Substitutions in a minibinder against the copper-sensing repressor CsoR

The target is the copper-sensing transcriptional repressor CsoR from Bacillota.

Target sequence: MSEKHTHNHNHKNTKAVVNRLSRAIGHLEAVKKMVEEGRDCSEVLIQVSAVKSAINNIGKIILKDHIENCVVDAIETGDEEVVKQLNQAIDKFIK

Starting minibinder: DARRRRRRVLRFILKLLRAFPAFLEDDDPGTIRRFREDARRFFREQGDPEAAEEVLRAGRKDGEMEFFRLVFQILARMFFRLRRESQ

Folding the sequences together gives this model.
Amino acid sequence: MSEKHTHNHNHKNTKAVVNRLSRAIGHLEAVKKMVEEGRDCSEVLIQVSAVKSAINNIGKIILKDHIENCVVDAIETGDEEVVKQLNQAIDKFIK
Amino acid sequence: DARRRRRRVLRFILKLLRAFPAFLEDDDPGTIRRFREDARRFFREQGDPEAAEEVLRAGRKDGEMEFFRLVFQILARMFFRLRRESQ
């Protein structure tokens, strides 16, 4: 029953990210059905590539928004750990 | 004056953040080149030629994201030092 608060989200971008995620989920479900139906491999690969691109773009939005919020918060509070936090976020995204 | 320097450093941090998408994809060499030139000039104007030299070295071999990380680290150190001095 414990819930994780999402108050760390930037509200100006949350709706856009959720909408993009919903579209990517629906697109990926359609691709799954294409594979189950035995659709042509090249057709499936085109769709997988499109979903991959959409997910990457979602990640860029989230990362940029996270970094901006971290920097603004650190400037206001004097939190010098922001360099470590920024590097950790980038590392997780680009591997 | 520490407050004026602090504001200049903050403005440059915001400029770096605006350019972040170019560094993430390494797909806008013009934006990256212009920012690298701006960073070198900025650090020389702040009287930190060692930082300016580090920027030159990083841009040659380390990849654009490592350049971004280095510049951010340097700017953050400057900002927090100036914040302490401007109490």
């Amino acid at each position: 029953m414990s819930e994780k608060h999402t108050h760390n989200h930037n509200h100006k971008n949350t709706k856009a990210v959720v909408n993009r995620l919903s579209r990517a989920i629906g697109h990926l479900e359609a691709v799954k059905k294409m594979v189950e139906e035995g659709r042509d491999c090249s057709e499936v690969l085109i769709q997988v590539s499109a979903v991959k691109s959409a997910i990457n773009n979602i990640g860029k939005i989230i990362l940029k928004d996270h970094i901006e919020n971290c920097v603004v918060d650190a400037i206001e509070t004097g939190d010098e750990e922001v360099v470590k936090q920024l590097n950790q976020a980038i590392d997780k995204f680009i591997k | 004056d520490a407050r004026r320097r602090r504001r200049r450093v903050l403005r440059f941090i915001l400029k770096l953040l605006r350019a972040f998408p170019a560094f993430l994809e390494d797909d806008d060499p013009g934006t990256i080149r212009r920012f690298r030139e701006d960073a070198r000039r900025f650090f020389r104007e702040q009287g930190d030629p060692e930082a300016a030299e580090e920027v030159l070295r990083a841009g040659r071999k380390d990849g654009e994201m490592e350049f971004f990380r280095l510049v951010f680290q340097i700017l953050a150190r400057m900002f927090f030092r100036l914040r302490r001095e401007s109490q």

All structures and binding effects described here come from computation, not from measurement.

The first variant makes the binder substitutions L10Q, P21A and P29E, and it ranks higher than the starting design. Q10 only grazes target I75, which the leucine lay against, and A21 eases away from target K64. Position 29 makes no steady contact. The binder shifts, bringing its L14 onto target V72 and its L17 onto target I67 and V72, while its E25 loses a salt bridge to target K64. Removing prolines plausibly steadies the helices, though no substitution is tested alone. This becomes the current lead.

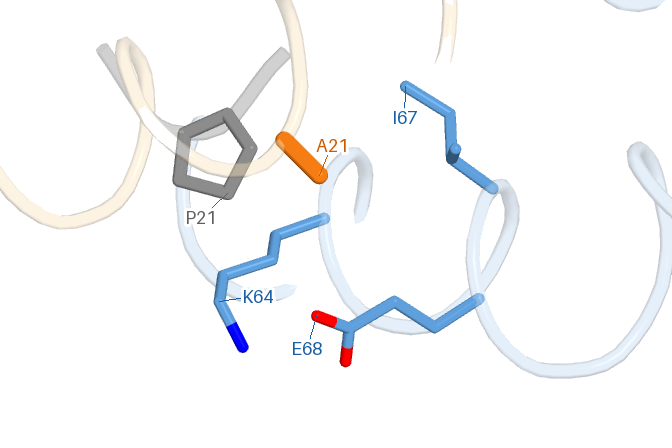
P21A near target K64, I67 and E68, with the old binder laid onto the new pose, the old side chain gray, the new one orange and target residues blue. The close-ups each come from a single predicted structure, whose polar contacts are dashed; the discussion ignores those that don't recur across predictions.

E54R, R69A and F72I together come out far behind in the prediction. In the lead, binder R69 forms a salt bridge with target D91 and rests on target I90, binder F72 covers target V83, L86 and N87, and binder E54 has no steady partner. The variant cannot be placed reliably on the target. Shrinking two neighboring interface side chains at once may remove too much contact.

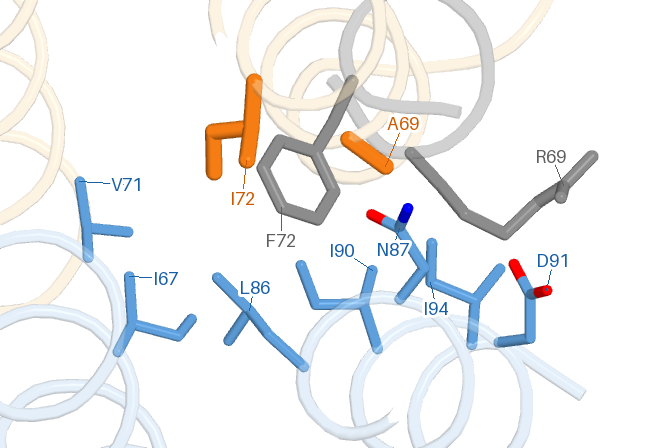
F72I and R69A, with target L86, N87, I90 and D91.

The pair I13L and S86A is predicted to improve binding. Binder residue 13 lies against target I75 before and after, while binder residue 86 stays off the interface. Binder F79 gains contact with target I75, and binder L17 leaves target V72. Leucine and alanine both favor helices more than the residues they replace, which may contribute. Both are carried forward.

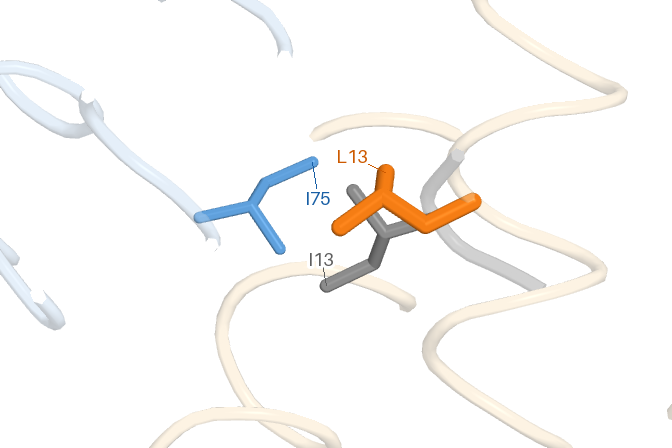
I13L beside target I75.

With F67Y and R69Q, predicted binding is about unchanged. Binder position 67 has no steady contact either way. Q69 gives up the salt bridge to target D91, but stays against target I90 and hydrogen-bonds to the backbone of target N87. The charge therefore seems dispensable when a polar side chain keeps these other interactions. The current lead stays.

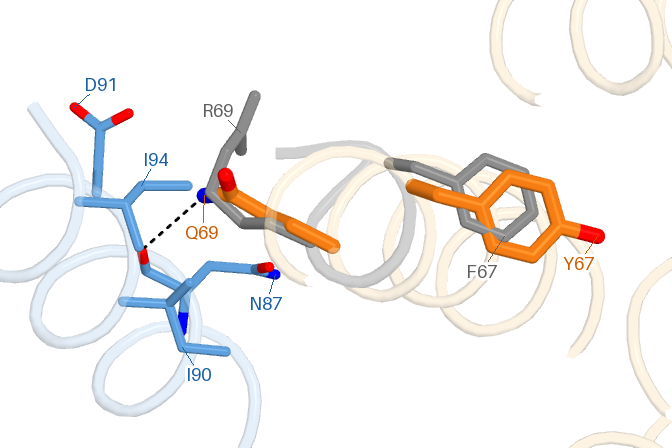
R69Q and F67Y, with target N87, I90, D91 and I94.

A variant carrying A76F, F80H and R83N ranks far lower. Binder F76 reaches target V83 and K84. However, binder F80 had spread across target G78, D79, E80 and V83, and histidine keeps only E80, to which it hydrogen-bonds. Binder N83 also bonds to target E80, in place of the arginine's contact with target G78. The new polar bonds apparently do not repay the lost coverage of this loop.

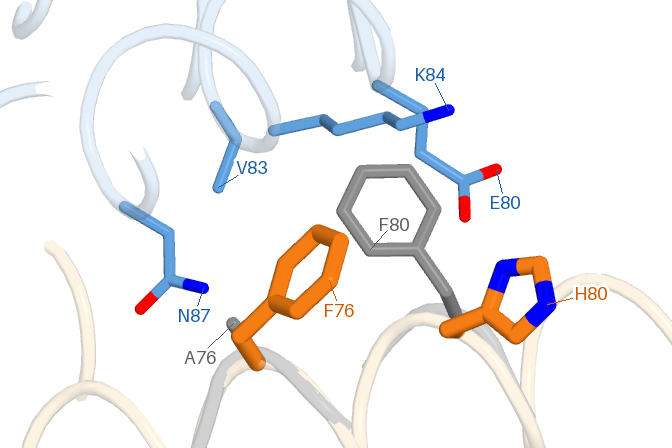
F80H and A76F near target E80, V83, K84 and N87, with the old binder laid onto the new pose.

Combining F20W, E66F and F72L is expected to give a much weaker binder. W20 keeps the contacts with target I67 and I90. F66 removes a negative charge near target D91 but only skims target I94, and L72 retains target L86 while losing V83 and N87. Binder L24 and E25 also lose contact with target L63 and K64, respectively, perhaps because the bulkier tryptophan displaces their helix.

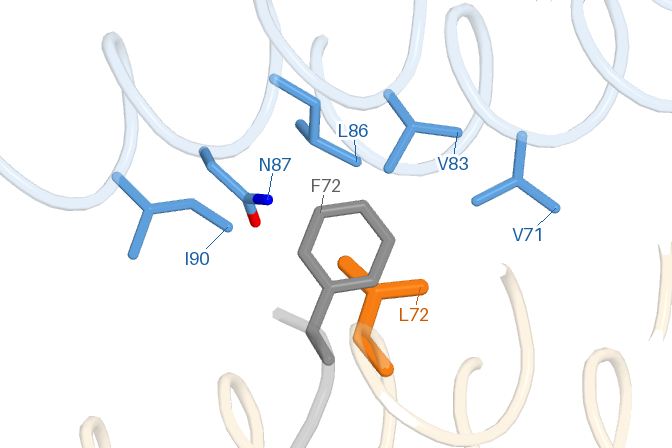
F72L among target V71, V83, L86, N87 and I90.

A21D, M65Q and Q73E are predicted to impair binding severely, and no dependable bound structure emerges. In the lead, binder A21 sits against target E68, so aspartate would probably be repelled there. Binder M65 lies on target F93 and I94, a nonpolar patch less suited to glutamine, and binder Q73 touches target N87. Any of the substitutions could contribute.

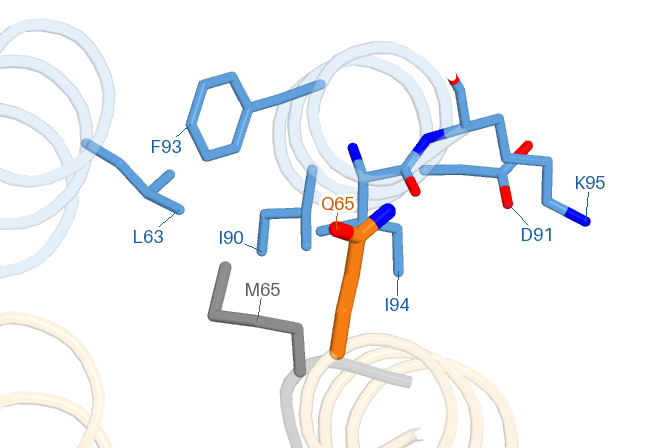
M65Q near target L63, I90, F93 and I94, with the variant laid onto the earlier design's pose.

The set Q10M, E66H and F72L falls far behind the current lead in the prediction, and its placement is uncertain. The replaced residues had touched target I75, target I94 and the surface around target L86, respectively. F72L has now appeared in two large losses, which casts suspicion on leucine here, but binder position 66 also changes in both.

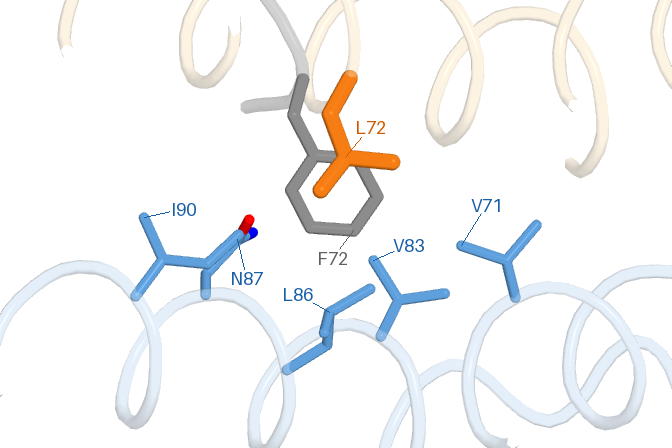
F72L with target V83, L86, N87 and I90.

With L13M, L17M and R69K, the design is predicted to bind worse. M13 still meets target I75, and M17 adds it to target I67 and V71. K69 keeps the salt bridge with target D91, trading a hydrogen bond with target N87 for one with the backbone of target I94. Elsewhere, binder F20 loses target I90 and binder M65 loses target F93. Even conservative substitutions, it seems, can disturb nearby hydrophobic packing.

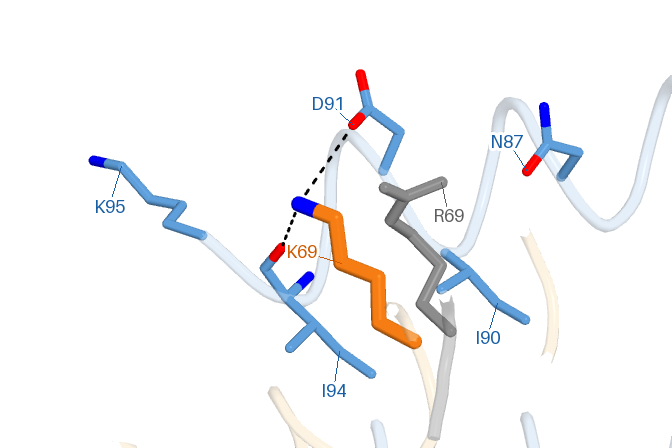
R69K beside target N87, I90, D91 and I94.

F79L with R84T ranks far lower and yields no trustworthy complex. In the lead, the ring of binder F79 rests against target I75, and binder R84 forms a salt bridge with target E80. Leucine has less reach and threonine has no charge, so the pair may loosen the hold on both sides of the target's loop.

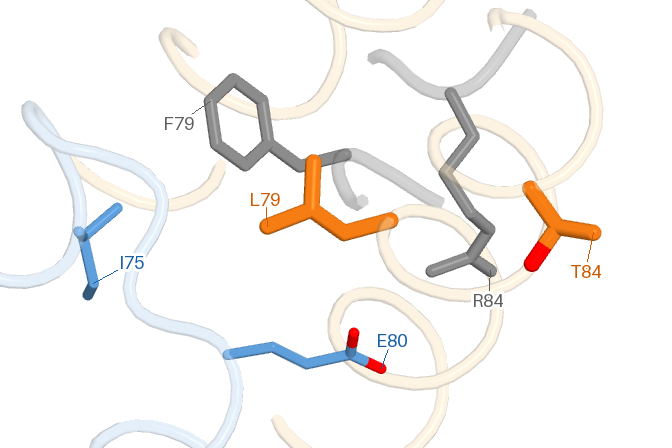
F79L and R84T, with target I75 and E80.

R36K, F72I and F79Y come out ahead in the prediction. Y79 keeps a ring against target I75 and adds a hydrogen bond to that residue's backbone, a plausible source of the gain. I72 makes only glancing contact where phenylalanine covered target V83, L86 and N87, and binder position 36 remains off the interface. Binder F80 gains target I75, and binder R69 gains a backbone hydrogen bond with target N87 as binder Q73 draws away from it. Position 72 evidently does not require a ring in this setting. The variant becomes the current lead.

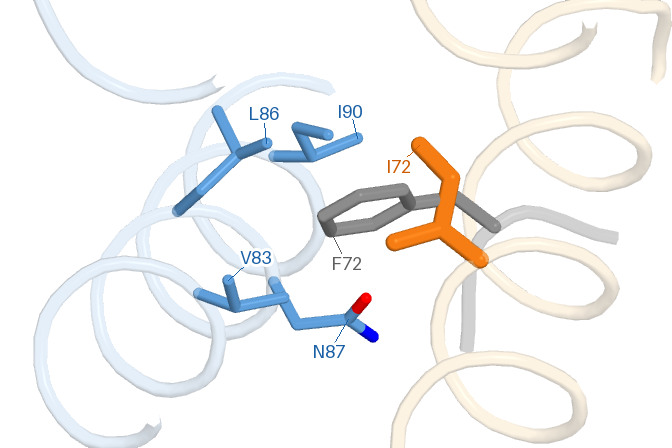
F72I near target V83, L86, N87 and I90.

Introducing F20L and E85L is predicted to impair binding greatly, leaving the binding mode unresolved. Binder E85 has no steady target contact, whereas binder F20 spans target I67 and I90, which lie on different helices. The likelier explanation is that leucine is too small to bridge them.

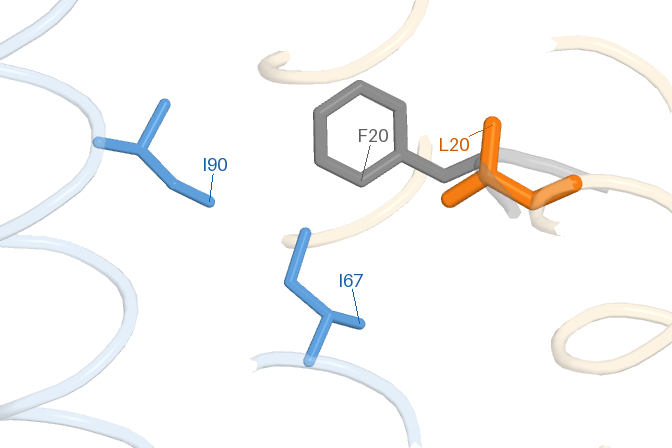
F20L with target I67 and I90.

The variant with L14N, E54R and E66Q ranks far below the current lead. Binder L14 had covered target V72 and I75, but asparagine only brushes I75. R54 has no steady contact, and Q66 removes the like charge near target D91. Binder L17 and F80 both lose target I75, and the salt bridge from binder E25 to target K64 disappears. A polar residue on this hydrophobic patch may unsettle its neighbors too.

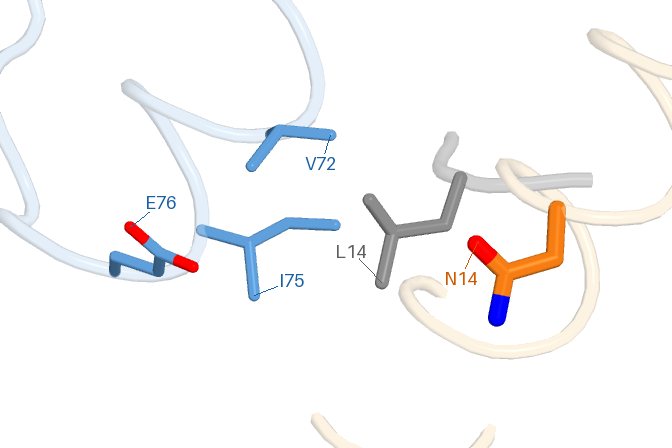
L14N near target V72, I75 and E76.

G63P, E66Q and R69M make what is expected to be a much weaker binder. Q66 touches target I94. M69 lies along target I90, D91 and I94, but forms neither the arginine's salt bridge nor its hydrogen bond with target N87. The tolerated glutamine at 69 kept a bond to N87, so polarity may matter here. P63 makes no steady contact, but proline could also strain the binder loop where glycine was.

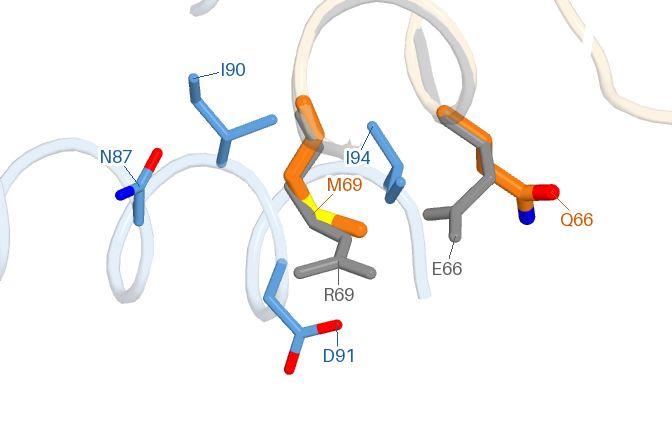
R69M and E66Q, with target N87, I90, D91 and I94.

L13F, R18Q and E25M are predicted to bind far worse, with no reliable docked arrangement. Methionine cannot reproduce the salt bridge between binder E25 and target K64, and phenylalanine may crowd the place where binder L13 meets target I75. Binder R18 had no steady partner to lose.

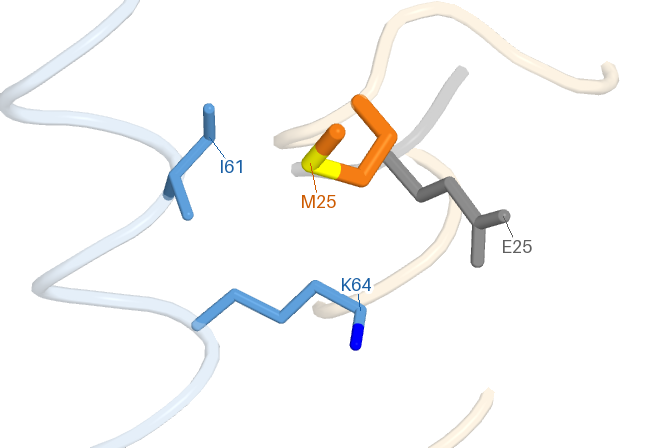
E25M beside target I61 and K64.

R18Y with E66Q ranks about level with the current lead, and neither is kept. Y18 gains contact with target V72, and Q66 rests on target I94 without a like charge near target D91. Binder R69 loses its backbone hydrogen bond with target N87, possibly offsetting these gains. The earlier losses that included E66Q thus probably owe more to its companions.

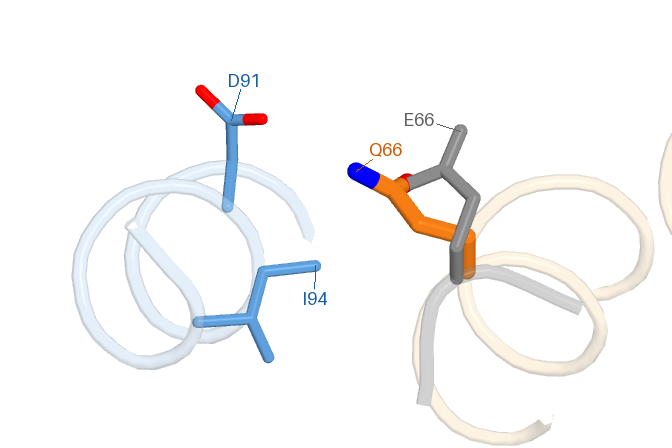
E66Q with target D91 and I94.

Pairing L14N with Q73E puts the design behind in the prediction. N14 has only a faint hold on target V72 and I75, while binder residue 73 just grazes target N87 in either form. Binder E25 again loses its salt bridge, and binder R69 its backbone hydrogen bond. The recurring pattern suggests that position 14 needs a hydrophobic side chain.

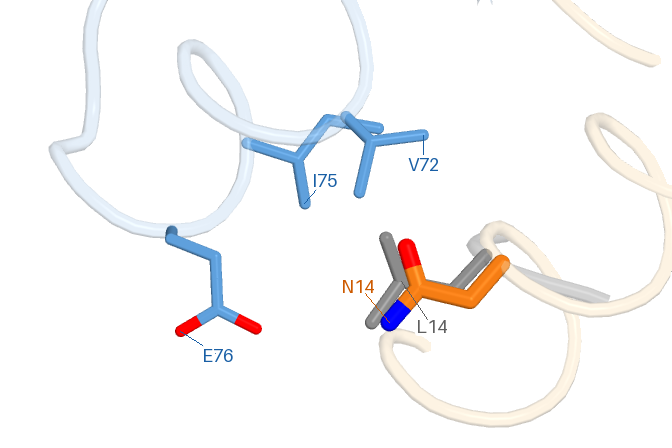
L14N with target V72, I75 and E76.

A21M, L24E and E66D rank far lower, and the model cannot settle on a complex. Binder L24 had nestled among target K60, L63 and K64. The lysines might seem to invite glutamate, but their hydrocarbon stems and L63 probably suit leucine better. M21 may also crowd target E68, and D66 keeps a negative charge at the position near target D91.

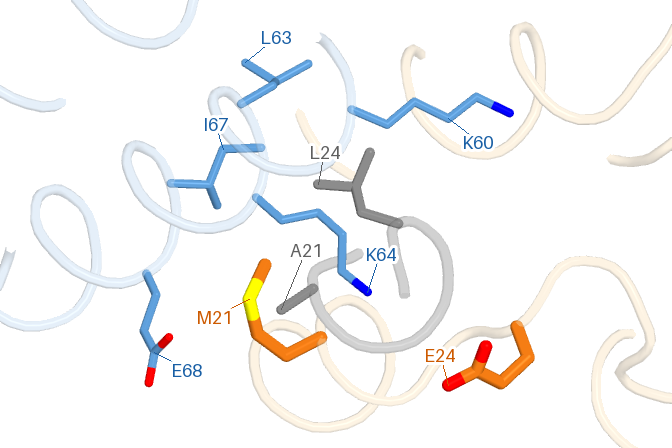
A21M and L24E, with target K60, L63, K64, I67 and E68.

With L24I, E66S and F80V, the design is predicted to bind much worse, and its position on the target is uncertain. Valine is unlikely to match the reach of binder F80 from target I75 across the loop to V83. Isoleucine changes the shape offered to target L63, and it, valine and serine all favor helices less than leucine or glutamate do. These effects cannot be separated.

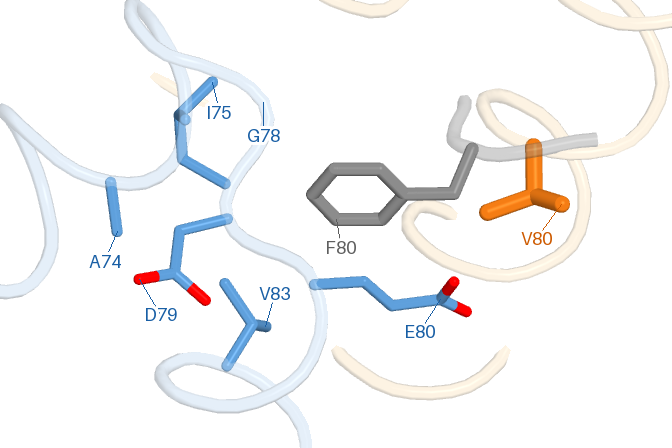
F80V near target I75, G78, D79, E80 and V83, with the variant laid onto the earlier design's pose.

The best design overall carries L10Q, I13L, P21A, P29E, R36K, F72I, F79Y and S86A. It ranks far higher than the start, and its interface is predicted with confidence.

Final sequence: DARRRRRRVQRFLLKLLRAFAAFLEDDDEGTIRRFKEDARRFFREQGDPEAAEEVLRAGRKDGEMEFFRLVIQILARMYFRLRREAQ

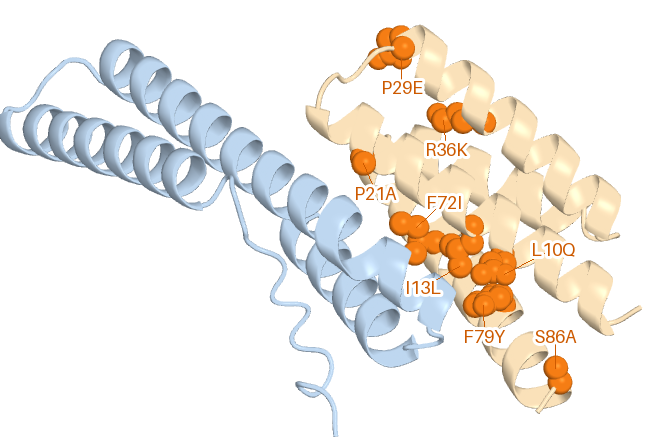
The whole final complex, with the target pale blue, the binder pale orange and side chains that differ from the start as orange spheres.

The predictions favor a binder that covers the target's hydrophobic helical surface with its first and fourth helices. On the first, binder leucines 13, 14 and 17 gather around target V71, V72 and I75, F20 bridges target I67 and I90, and L24 meets target L63. A small A21 fits beside target E68, and an acidic E25 pairs with target K64.

On the fourth helix, they favor a nonpolar M65 against target F93 and I94, and a long polar residue at 69, arginine or glutamine, that reaches target N87 and I90. Aromatic residues suit the far end, with binder Y79 bonding to the backbone of target I75 and binder F80 lying across the loop, where binder R83 bonds to the backbone of target T77 and binder R84 pairs with target E80. Binder position 72 can take isoleucine, and 66 tolerates glutamine.

The predictions disfavor polar or charged replacements at binder positions 14, 24 and 65, smaller side chains at 20, 79 and 80, an acidic or bulky residue at 21, and a nonpolar one at 69. Each of these preferences is inferred from substitutions made in combination.